Mutating an antibody Fv against a bacterial ribosome-associated protein

The target was a bacterial ribosome-associated protein, or possibly one domain of it: MEAFIIEGEYIQLNQLLKALFWVGTGGEAMLRISQGEVQVNGVVTTVKRKKLYPGDTVSFNGQTILVQ

The starting Fv, with heavy (HC) and light (LC) chains each numbered sequentially, was: VH: EVQLVESGGGLVQPGGSLRLSCAASGFTLDNTEINWVRQAPGKGLEWVGEINQVENVLTTHYAESVKGRFTISRDDSKNSLYLQMNSLKTEDTAVYYCAREPVRYAGSYNSDANEAPWGQGTTVTVSS VL: DIVMTQTPLSLSVTPGQPASISCKSSQSLLDSGGRYDLNWVLQKPGQSPQRLIYEASNRDSGVPDRFSGSGSGTDFTLKISRVEAEDVGVYYCMQGYDDYTFGQGTKLEIK

Predicted complex (target, then binder):
């Protein structure tokens, strides 16, 4: 499982999807999250600005990343 | 000292456009979150949108009431943010504030109200 | 959208007496880091808003210790142990868990 390293305390879900190029724009991130296409720690979330901390996992479109 | 100063408000007709500025001092805009919040006459506070950078990832996000009409942008050379308002409606009449949310980095919090300032506001009146 | 409901919508308080304001959210504000993204903001007459409390219970520096925040889950409270004349204004709770939303505001007046 690949990891995304953060230096600060957290990254928001919409920002992570954009940073990984899993979406092309922030607007696309918001849409995909609101449509229930994204899981955090194995659970679907529609919280677009959900804070992700080290240890959280995010899954989208068959791909999974660990926040570290 | 961390400060935000809004400007650019005025009287505009429905369907018109206006650009508000938010000038920052005492901090740089890198890895910050700035929100636009408005207050219609005699009403409470309403969030308009954000420009937010965390881990060098910059995003914008808007309230549904303004999405597609308002755009937030940033000019680092002027240490300023802008709210471009297009297709203005009478219900957009309000005092507009910009407000900083402190960026949490390495577990640090900004615990001083002066480190999370609101500007003094700029008034937008949309009227025929 | 997360709905924030404040009660009461107005308070009239004799100086030196306590005041209490309730804020309820339509869903839990607890994030995976164990924090509640709930803030209290005061707008004094003729002034711009200013933050008083962040993460439900933490006073910002310079805020008098007669202000205290508490709560968890969906239920949050702002208390003023002894109201003073400078405390007049409108108090808002605000959640930052998702798209920011504010309570309706509670107007505090001196009786």
């Amino acid at each position: 499982m690949e990891a995304f390293i953060i230096e600060g305390e957290y990254i928001q879900l919409n920002q992570l999807l954009k940073a990984l190029f899993w979406v092309g724009t922030g607007g696309e991130a918001m849409l995909r999250i609101s449509q229930g296409e994204v899981q955090v720690n194995g659970v679907v979330t529609t919280v677009k600005r959900k804070k992700l901390y080290p240890g959280d996992t995010v899954s989208f479109n068959g791909q999974t990343i660990l926040v570290q | 000292e961390v400060q935000l100063v809004e400007s650019g408000g005025g009287l505009v007709q429905p369907g018109g456009s206006l650009r508000l500025s938010c000038a920052a001092s005492g901090f740089t805009l890198d890895n910050t979150e700035i929100n636009w919040v408005r207050q219609a006459p005699g009403k409470g506070l309403e969030w308009v949108g954000e420009i937010n950078q965390v881990e060098n990832v910059l995003t914008t996000h808007y309230a549904e009431s303004v999405k597609g009409r308002f755009t937030i942008s940033r000019d680092d050379s002027k240490n300023s943010l802008y709210l471009q308002m297009n297709s203005l409606k009478t219900e957009d009449t309000a005092v507009y504030y910009c407000a900083r949310e402190p960026v949490r980095y390495a577990g640090s919090y900004n615990s001083d109200a002066n480190e999370a300032p609101w500007g003094q506001g700029t008034t937008v009146t949309v009227s025929s | 959208d997360i709905v924030m409901t404040q009660t009461p919508l107005s308070l009239s308080v004799t100086p030196g007496q306590p005041a209490s304001i309730s804020c309820k959210s339509s869903q839990s504000l607890l994030d995976s880091g164990g924090r509640y993204d709930l803030n209290w903001v005061l707008q004094k007459p003729g002034q711009s808003p200013q933050r008083l409390i962040y993460e439900a219970s933490n006073r910002d520096s310079g805020v008098p210790d007669r202000f205290s925040g508490s709560g968890s889950g969906t239920d949050f409270t702002l208390k003023i142990s002894r109201v003073e004349a400078e405390d007049v204004g409108v108090y808002y709770c605000m959640q930052g868990y998702d798209d920011y939303t504010f309570g309706q505001g509670t107007k505090l007046e001196i009786k």

All structures and changes in binding described here were predicted by computer, and none was measured at the bench.

1. The first round combined HC V57->A, HC Y105->D and LC S32->F. V57 in CDR-H2 lay against target Q15, K18 and A19, Y105 in CDR-H3 covered target E7 and G8, and S32 in CDR-L1 hydrogen-bonded to target D56. The variant ranked lower than the start and was dropped. It could not be placed reliably, though an aspartate near target E7 and a phenylalanine unable to bond to D56 were both plausible liabilities.

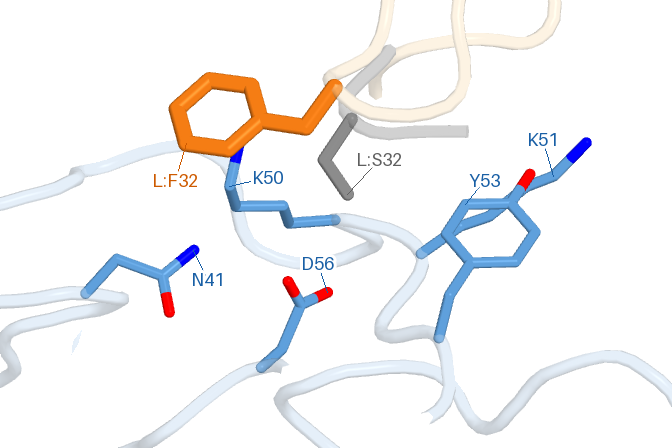
LC S32->F, overlaid on the parent pose near target Y53 and D56, with the old side chain gray, the new one orange and target residues blue. Dashes in these pictures mark polar contacts in a single prediction; a bond that most other predictions lack is treated as absent in the text.

2. Next came HC Y105->R, LC S32->T and LC Y36->L, replacing the ring over target E7 and G8, the serine bonded to target D56, and a tyrosine with no consistent target contact. This design ranked higher and became the parent sequence. R105 rested on target G8, T32 kept the hydrogen bond, and L36 still had no steady partner, while LC D98 gained a salt bridge to target K48. Arginine may have suited the acidic loop, but no single mutation could be credited.

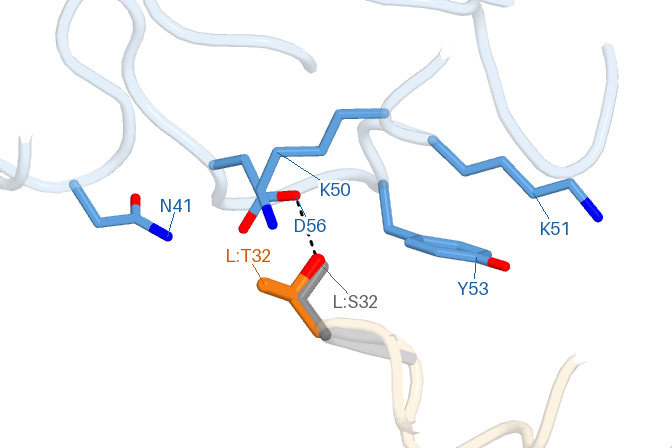
LC S32->T beside target K51, Y53 and D56.

3. LC T32->S alone reverted the threonine bonded to target D56. The ranking hardly moved, and T32 stayed. Serine only grazed target K51, Y53 and D56, and HC R104 lost its packing against target E9. The threonine methyl apparently added little by itself.

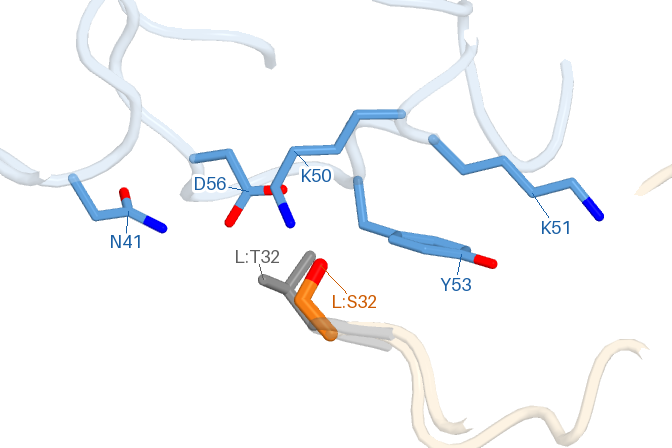
LC T32->S with target K51, Y53 and D56.

4. LC Y97->A removed a CDR-L3 tyrosine that leaned on target V47 and hydrogen-bonded to K50. It ranked lower. Alanine scarcely reached the target, and neighboring LC D98 lost both its salt bridge to target K48 and a hydrogen bond to the R49 backbone. The ring probably helped seat this part of the loop.

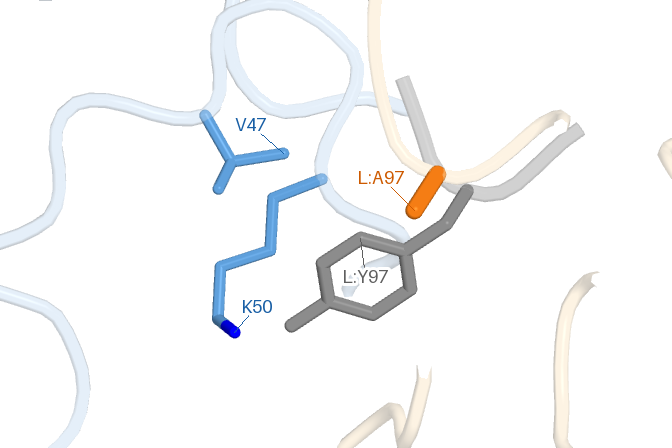
LC Y97->A next to target V47 and K50.

5. HC E55->R was made with LC T32->M and LC R35->N. E55 in CDR-H2 lay along target I6, E7 and I11 and bonded to the backbone of E7 and G8. T32 bonded to target D56, and R35 paired with target E9. The combination ranked far lower, with no dependable pose. Arginine cannot accept hydrogen bonds from backbone amides as glutamate can, but all three mutations put polar contacts at risk.

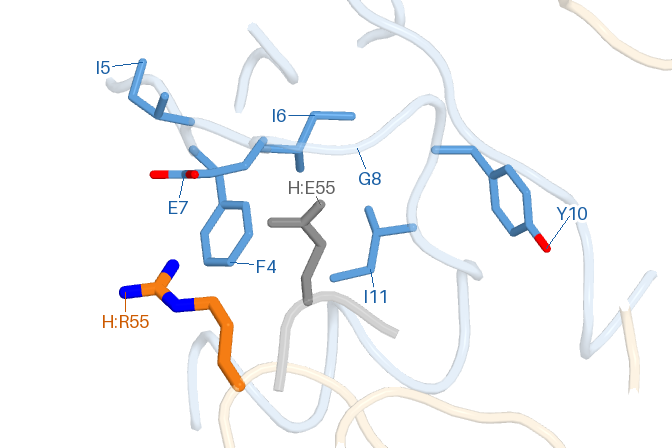
HC E55->R, overlaid on the parent pose near target I6, E7, G8 and I11.

6. HC V57->Q and HC T59->L changed two CDR-H2 residues facing a target helix. Both touched and hydrogen-bonded to target Q15, V57 through its backbone, and V57 also met target K18. The pair ranked far lower. No trustworthy complex emerged, so crowding of the helix by two longer side chains remained a conjecture.

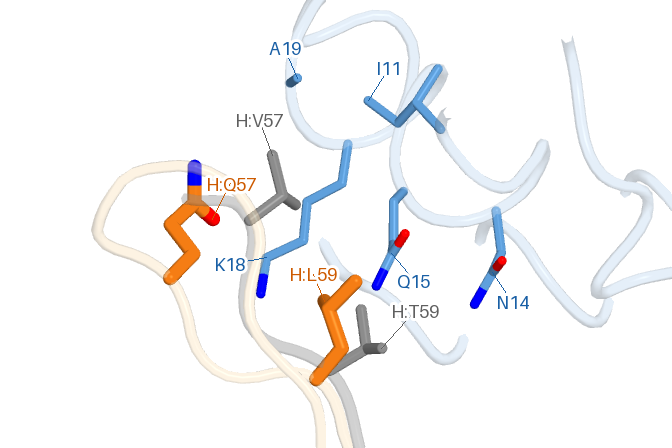
HC V57->Q and HC T59->L, overlaid on the parent pose by target Q15, K18 and A19.

7. HC L58->D altered a residue whose backbone bonded to target K18. The result ranked below the parent sequence. That bond survived, but aspartate formed no salt bridge with the lysine, and LC D98 lost its own with target K48. The local contacts did not explain the drop.

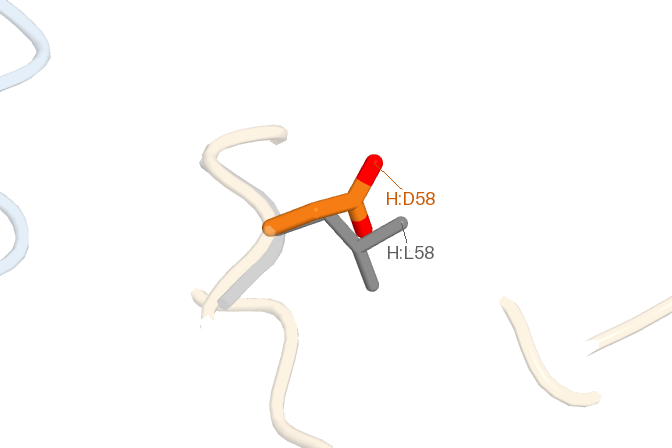
HC L58->D, with no target residue close enough to draw.

8. LC G33->A added a methyl where CDR-L1 just brushed target Y53. The rank was essentially unchanged, so glycine was retained. Alanine settled against target Y53, while LC Y97 lost its bond to target K50. The two changes may have been minor, or may have canceled.

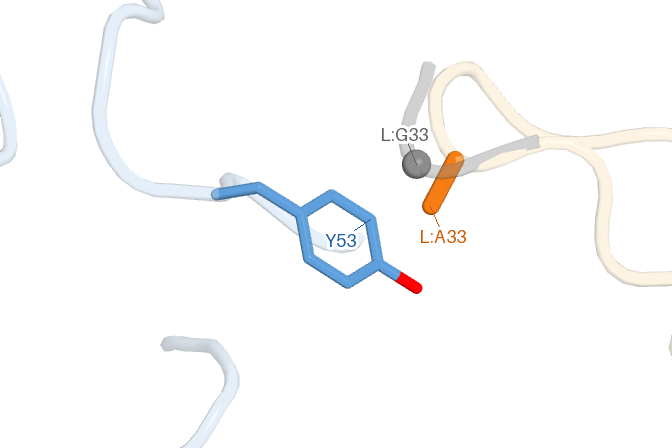
LC G33->A beside target Y53.

9. HC E55->Q and HC L58->R replaced the glutamate bonded to the backbone of target E7 and G8, and the leucine whose backbone met target K18. The variant ranked about level and was not kept. Q55 bonded to the backbone of target I5 and E7, and R58 preserved the bond to target K18. Elsewhere, hydrogen bonds were both gained and lost. Glutamine's ability to engage the backbone suggested that hydrogen bonding mattered more than negative charge at HC 55.

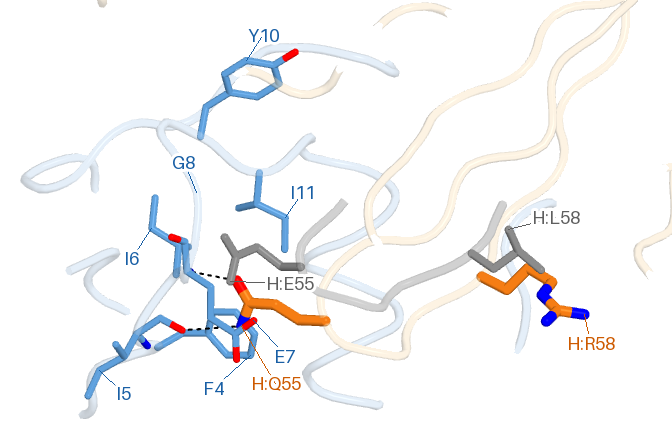
HC E55->Q and HC L58->R, with target I5, I6, E7 and G8.

10. HC E55->K was paired with HC T59->E, changing the same backbone-binding glutamate and the threonine bonded to target Q15. This ranked far lower, and its placement was uncertain. Lysine offers no side-chain acceptor for backbone amides, and glutamate may have been too long beside the helix. Either could have been responsible.

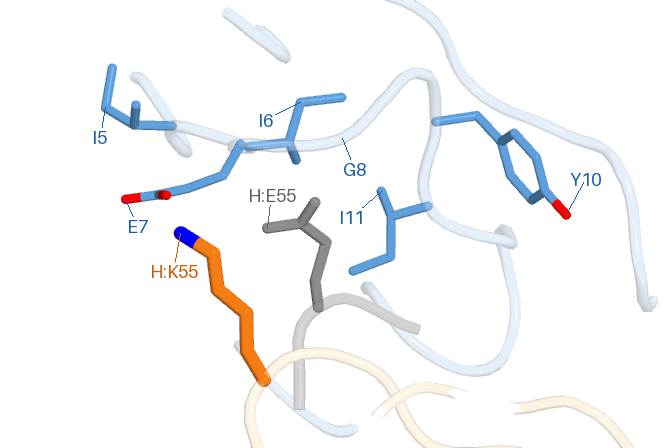
HC E55->K, overlaid on the parent pose near target I6, E7 and G8.

11. LC Y97->T put a small, branched, polar residue in place of the tyrosine contacting target V47 and K50. A lower ranking followed. Threonine made only glancing contact with target V47 and R49, and LC D98 again lost its bond to the target R49 backbone. Together with the alanine result, this pointed to a need for the ring's reach and surface.

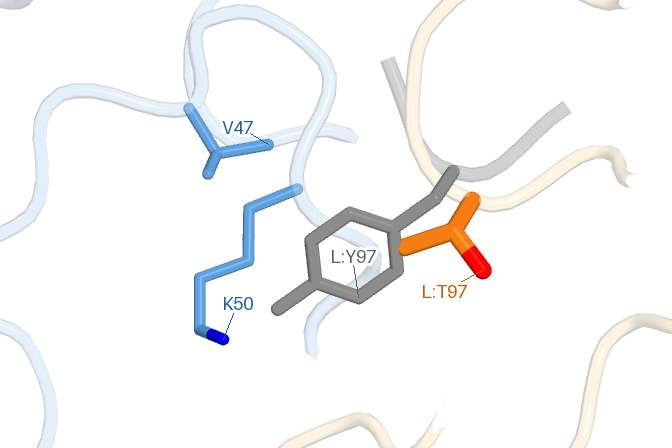
LC Y97->T next to target V47 and K50.

12. HC V103->K and HC A106->R lengthened two CDR-H3 residues. V103 had only skimmed target Y10, and A106 target E7, G8 and E9. The design ranked higher and took over as the parent sequence. K103 hydrogen-bonded to target Y10, while R106 reached target P54 and made a backbone-to-backbone bond with E7. Longer reach and positive charge near an acidic loop probably helped, though the two contributions were not separated.

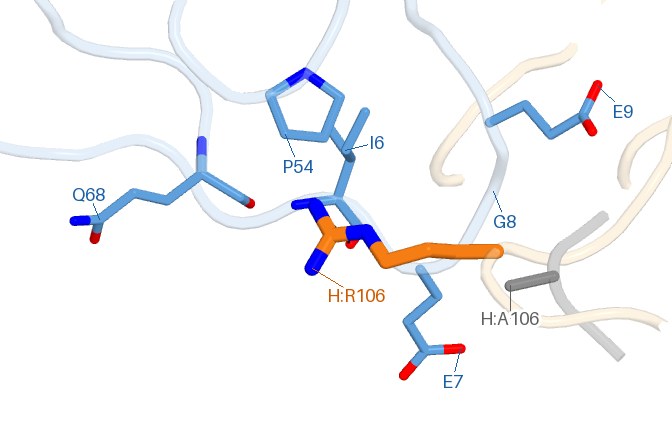
HC A106->R among target E7, G8, E9 and P54.

13. HC L58->H accompanied the reversion HC K103->V, at positions bonded to target K18 and Y10 respectively. They ranked lower. H58 kept the backbone bond, whereas V103 merely rested against target Y10. Contacts around target Q15 rearranged, and HC R105 gained a salt bridge to target E7. The result was consistent with a useful lysine, but histidine could also have carried the cost.

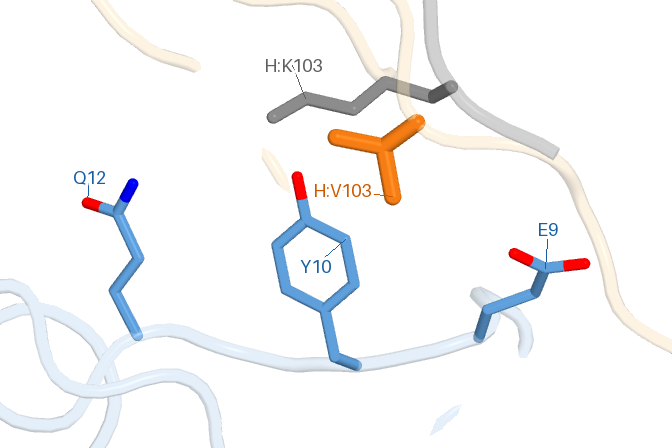
HC K103->V near target E9, Y10 and Q12.

14. This round combined HC R106->L, LC T32->S and LC D98->S. R106 had contacted target E7 and P54, T32 target D56, and D98 target V47 and the backbone of K48 and R49. The variant ranked lower. L106 had no lasting contact, S32 kept its bond, and S98 retained only its own backbone bond to target R49. LC D99 also lost its salt bridge to target K48. Since T32->S had been neutral alone, the other two mutations were the likelier causes.

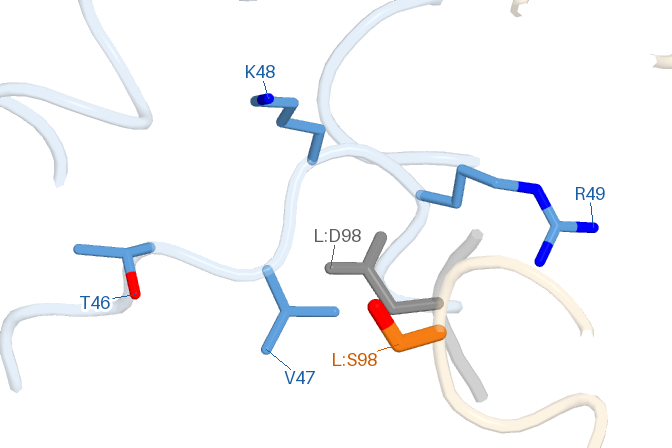
LC D98->S beside target V47, K48 and R49.

15. HC E50->Q, HC E55->I and HC R106->H were tried together. E50 had formed a salt bridge with target R49, E55 had bonded to the backbone of target E7 and G8, and R106 had met target E7 and P54. The design ranked far below the parent sequence and had no reliable pose. Neutralizing a partner of target R49 and removing the acceptor at HC 55 were reasonable suspects.

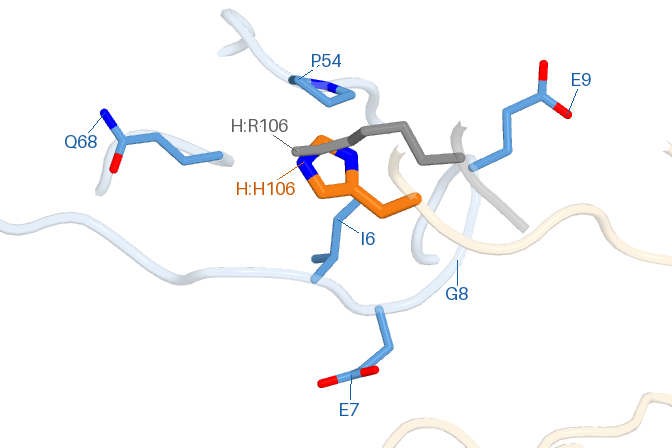
HC R106->H, overlaid on the parent pose near target E7, E9 and P54.

16. HC R106->E and LC T32->W replaced the arginine at target E7 and P54 and the threonine at target D56. The ranking was far lower, and the geometry was unresolved. Glutamate might have been repelled by target E7 and E9, and tryptophan might not have fitted where a small hydroxyl side chain had.

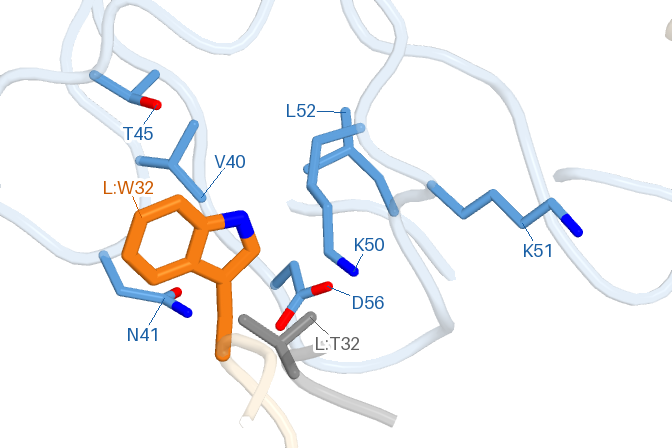
LC T32->W, overlaid on the parent pose by target N41, K50, K51 and D56.

17. HC V54->A trimmed a CDR-H2 valine lying against target I11 and Q15. It ranked higher and was carried forward. Alanine hardly touched either residue, but HC N52 gained a bond to target Q15, HC E55 reached target F4, and HC R106 packed against target E7. The bonds from HC T59 to target Q15 and HC K103 to target Y10 disappeared. The smaller side chain perhaps let its neighbors settle more favorably.

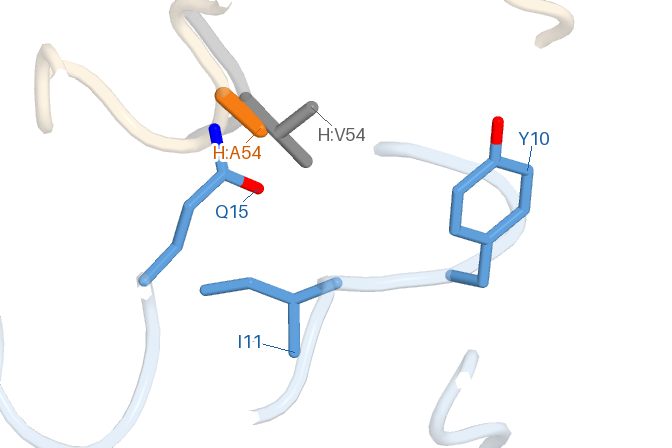
HC V54->A with target Y10, I11 and Q15.

The best design came from round 17 and carried HC V54->A, V103->K, Y105->R and A106->R, with LC S32->T and Y36->L. It ranked far higher than the start, and its interface was predicted with moderate confidence.

Its sequence was: VH: EVQLVESGGGLVQPGGSLRLSCAASGFTLDNTEINWVRQAPGKGLEWVGEINQAENVLTTHYAESVKGRFTISRDDSKNSLYLQMNSLKTEDTAVYYCAREPKRRRGSYNSDANEAPWGQGTTVTVSS VL: DIVMTQTPLSLSVTPGQPASISCKSSQSLLDTGGRLDLNWVLQKPGQSPQRLIYEASNRDSGVPDRFSGSGSGTDFTLKISRVEAEDVGVYYCMQGYDDYTFGQGTKLEIK

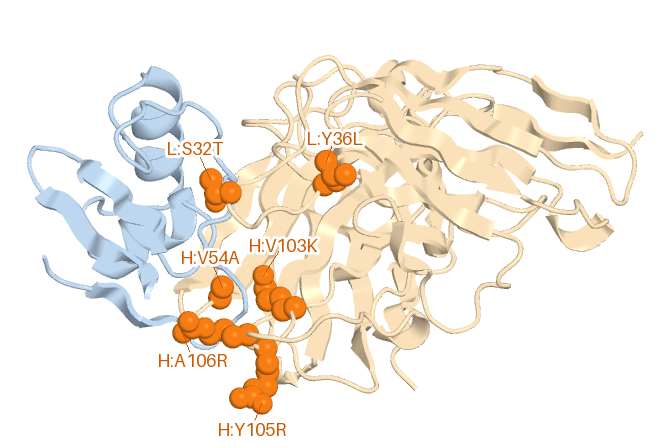
The final complex, with the target pale blue, the binder pale orange and side chains that differ from the start as orange spheres.

Overall, the predictions favored matching two oppositely charged target surfaces. Acidic HC E33 and E50 and LC D37, D98 and D99 met the target's basic K48, R49 and K51. A basic CDR-H3, from HC K103 to R106, joined LC R35 near the target loop bearing E7 and E9. The predictions also favored a hydrogen-bond acceptor at HC 55, a small residue at HC 54, a small hydroxyl side chain at LC 32 and the tyrosine ring at LC 97.

Single mutations argued against shrinking LC 97 or placing aspartate at HC 58. Less directly, combined mutations argued against acids at HC 105 and 106, basic or hydrophobic residues at HC 55, longer side chains at HC 57 and 59, and bulk at LC 32.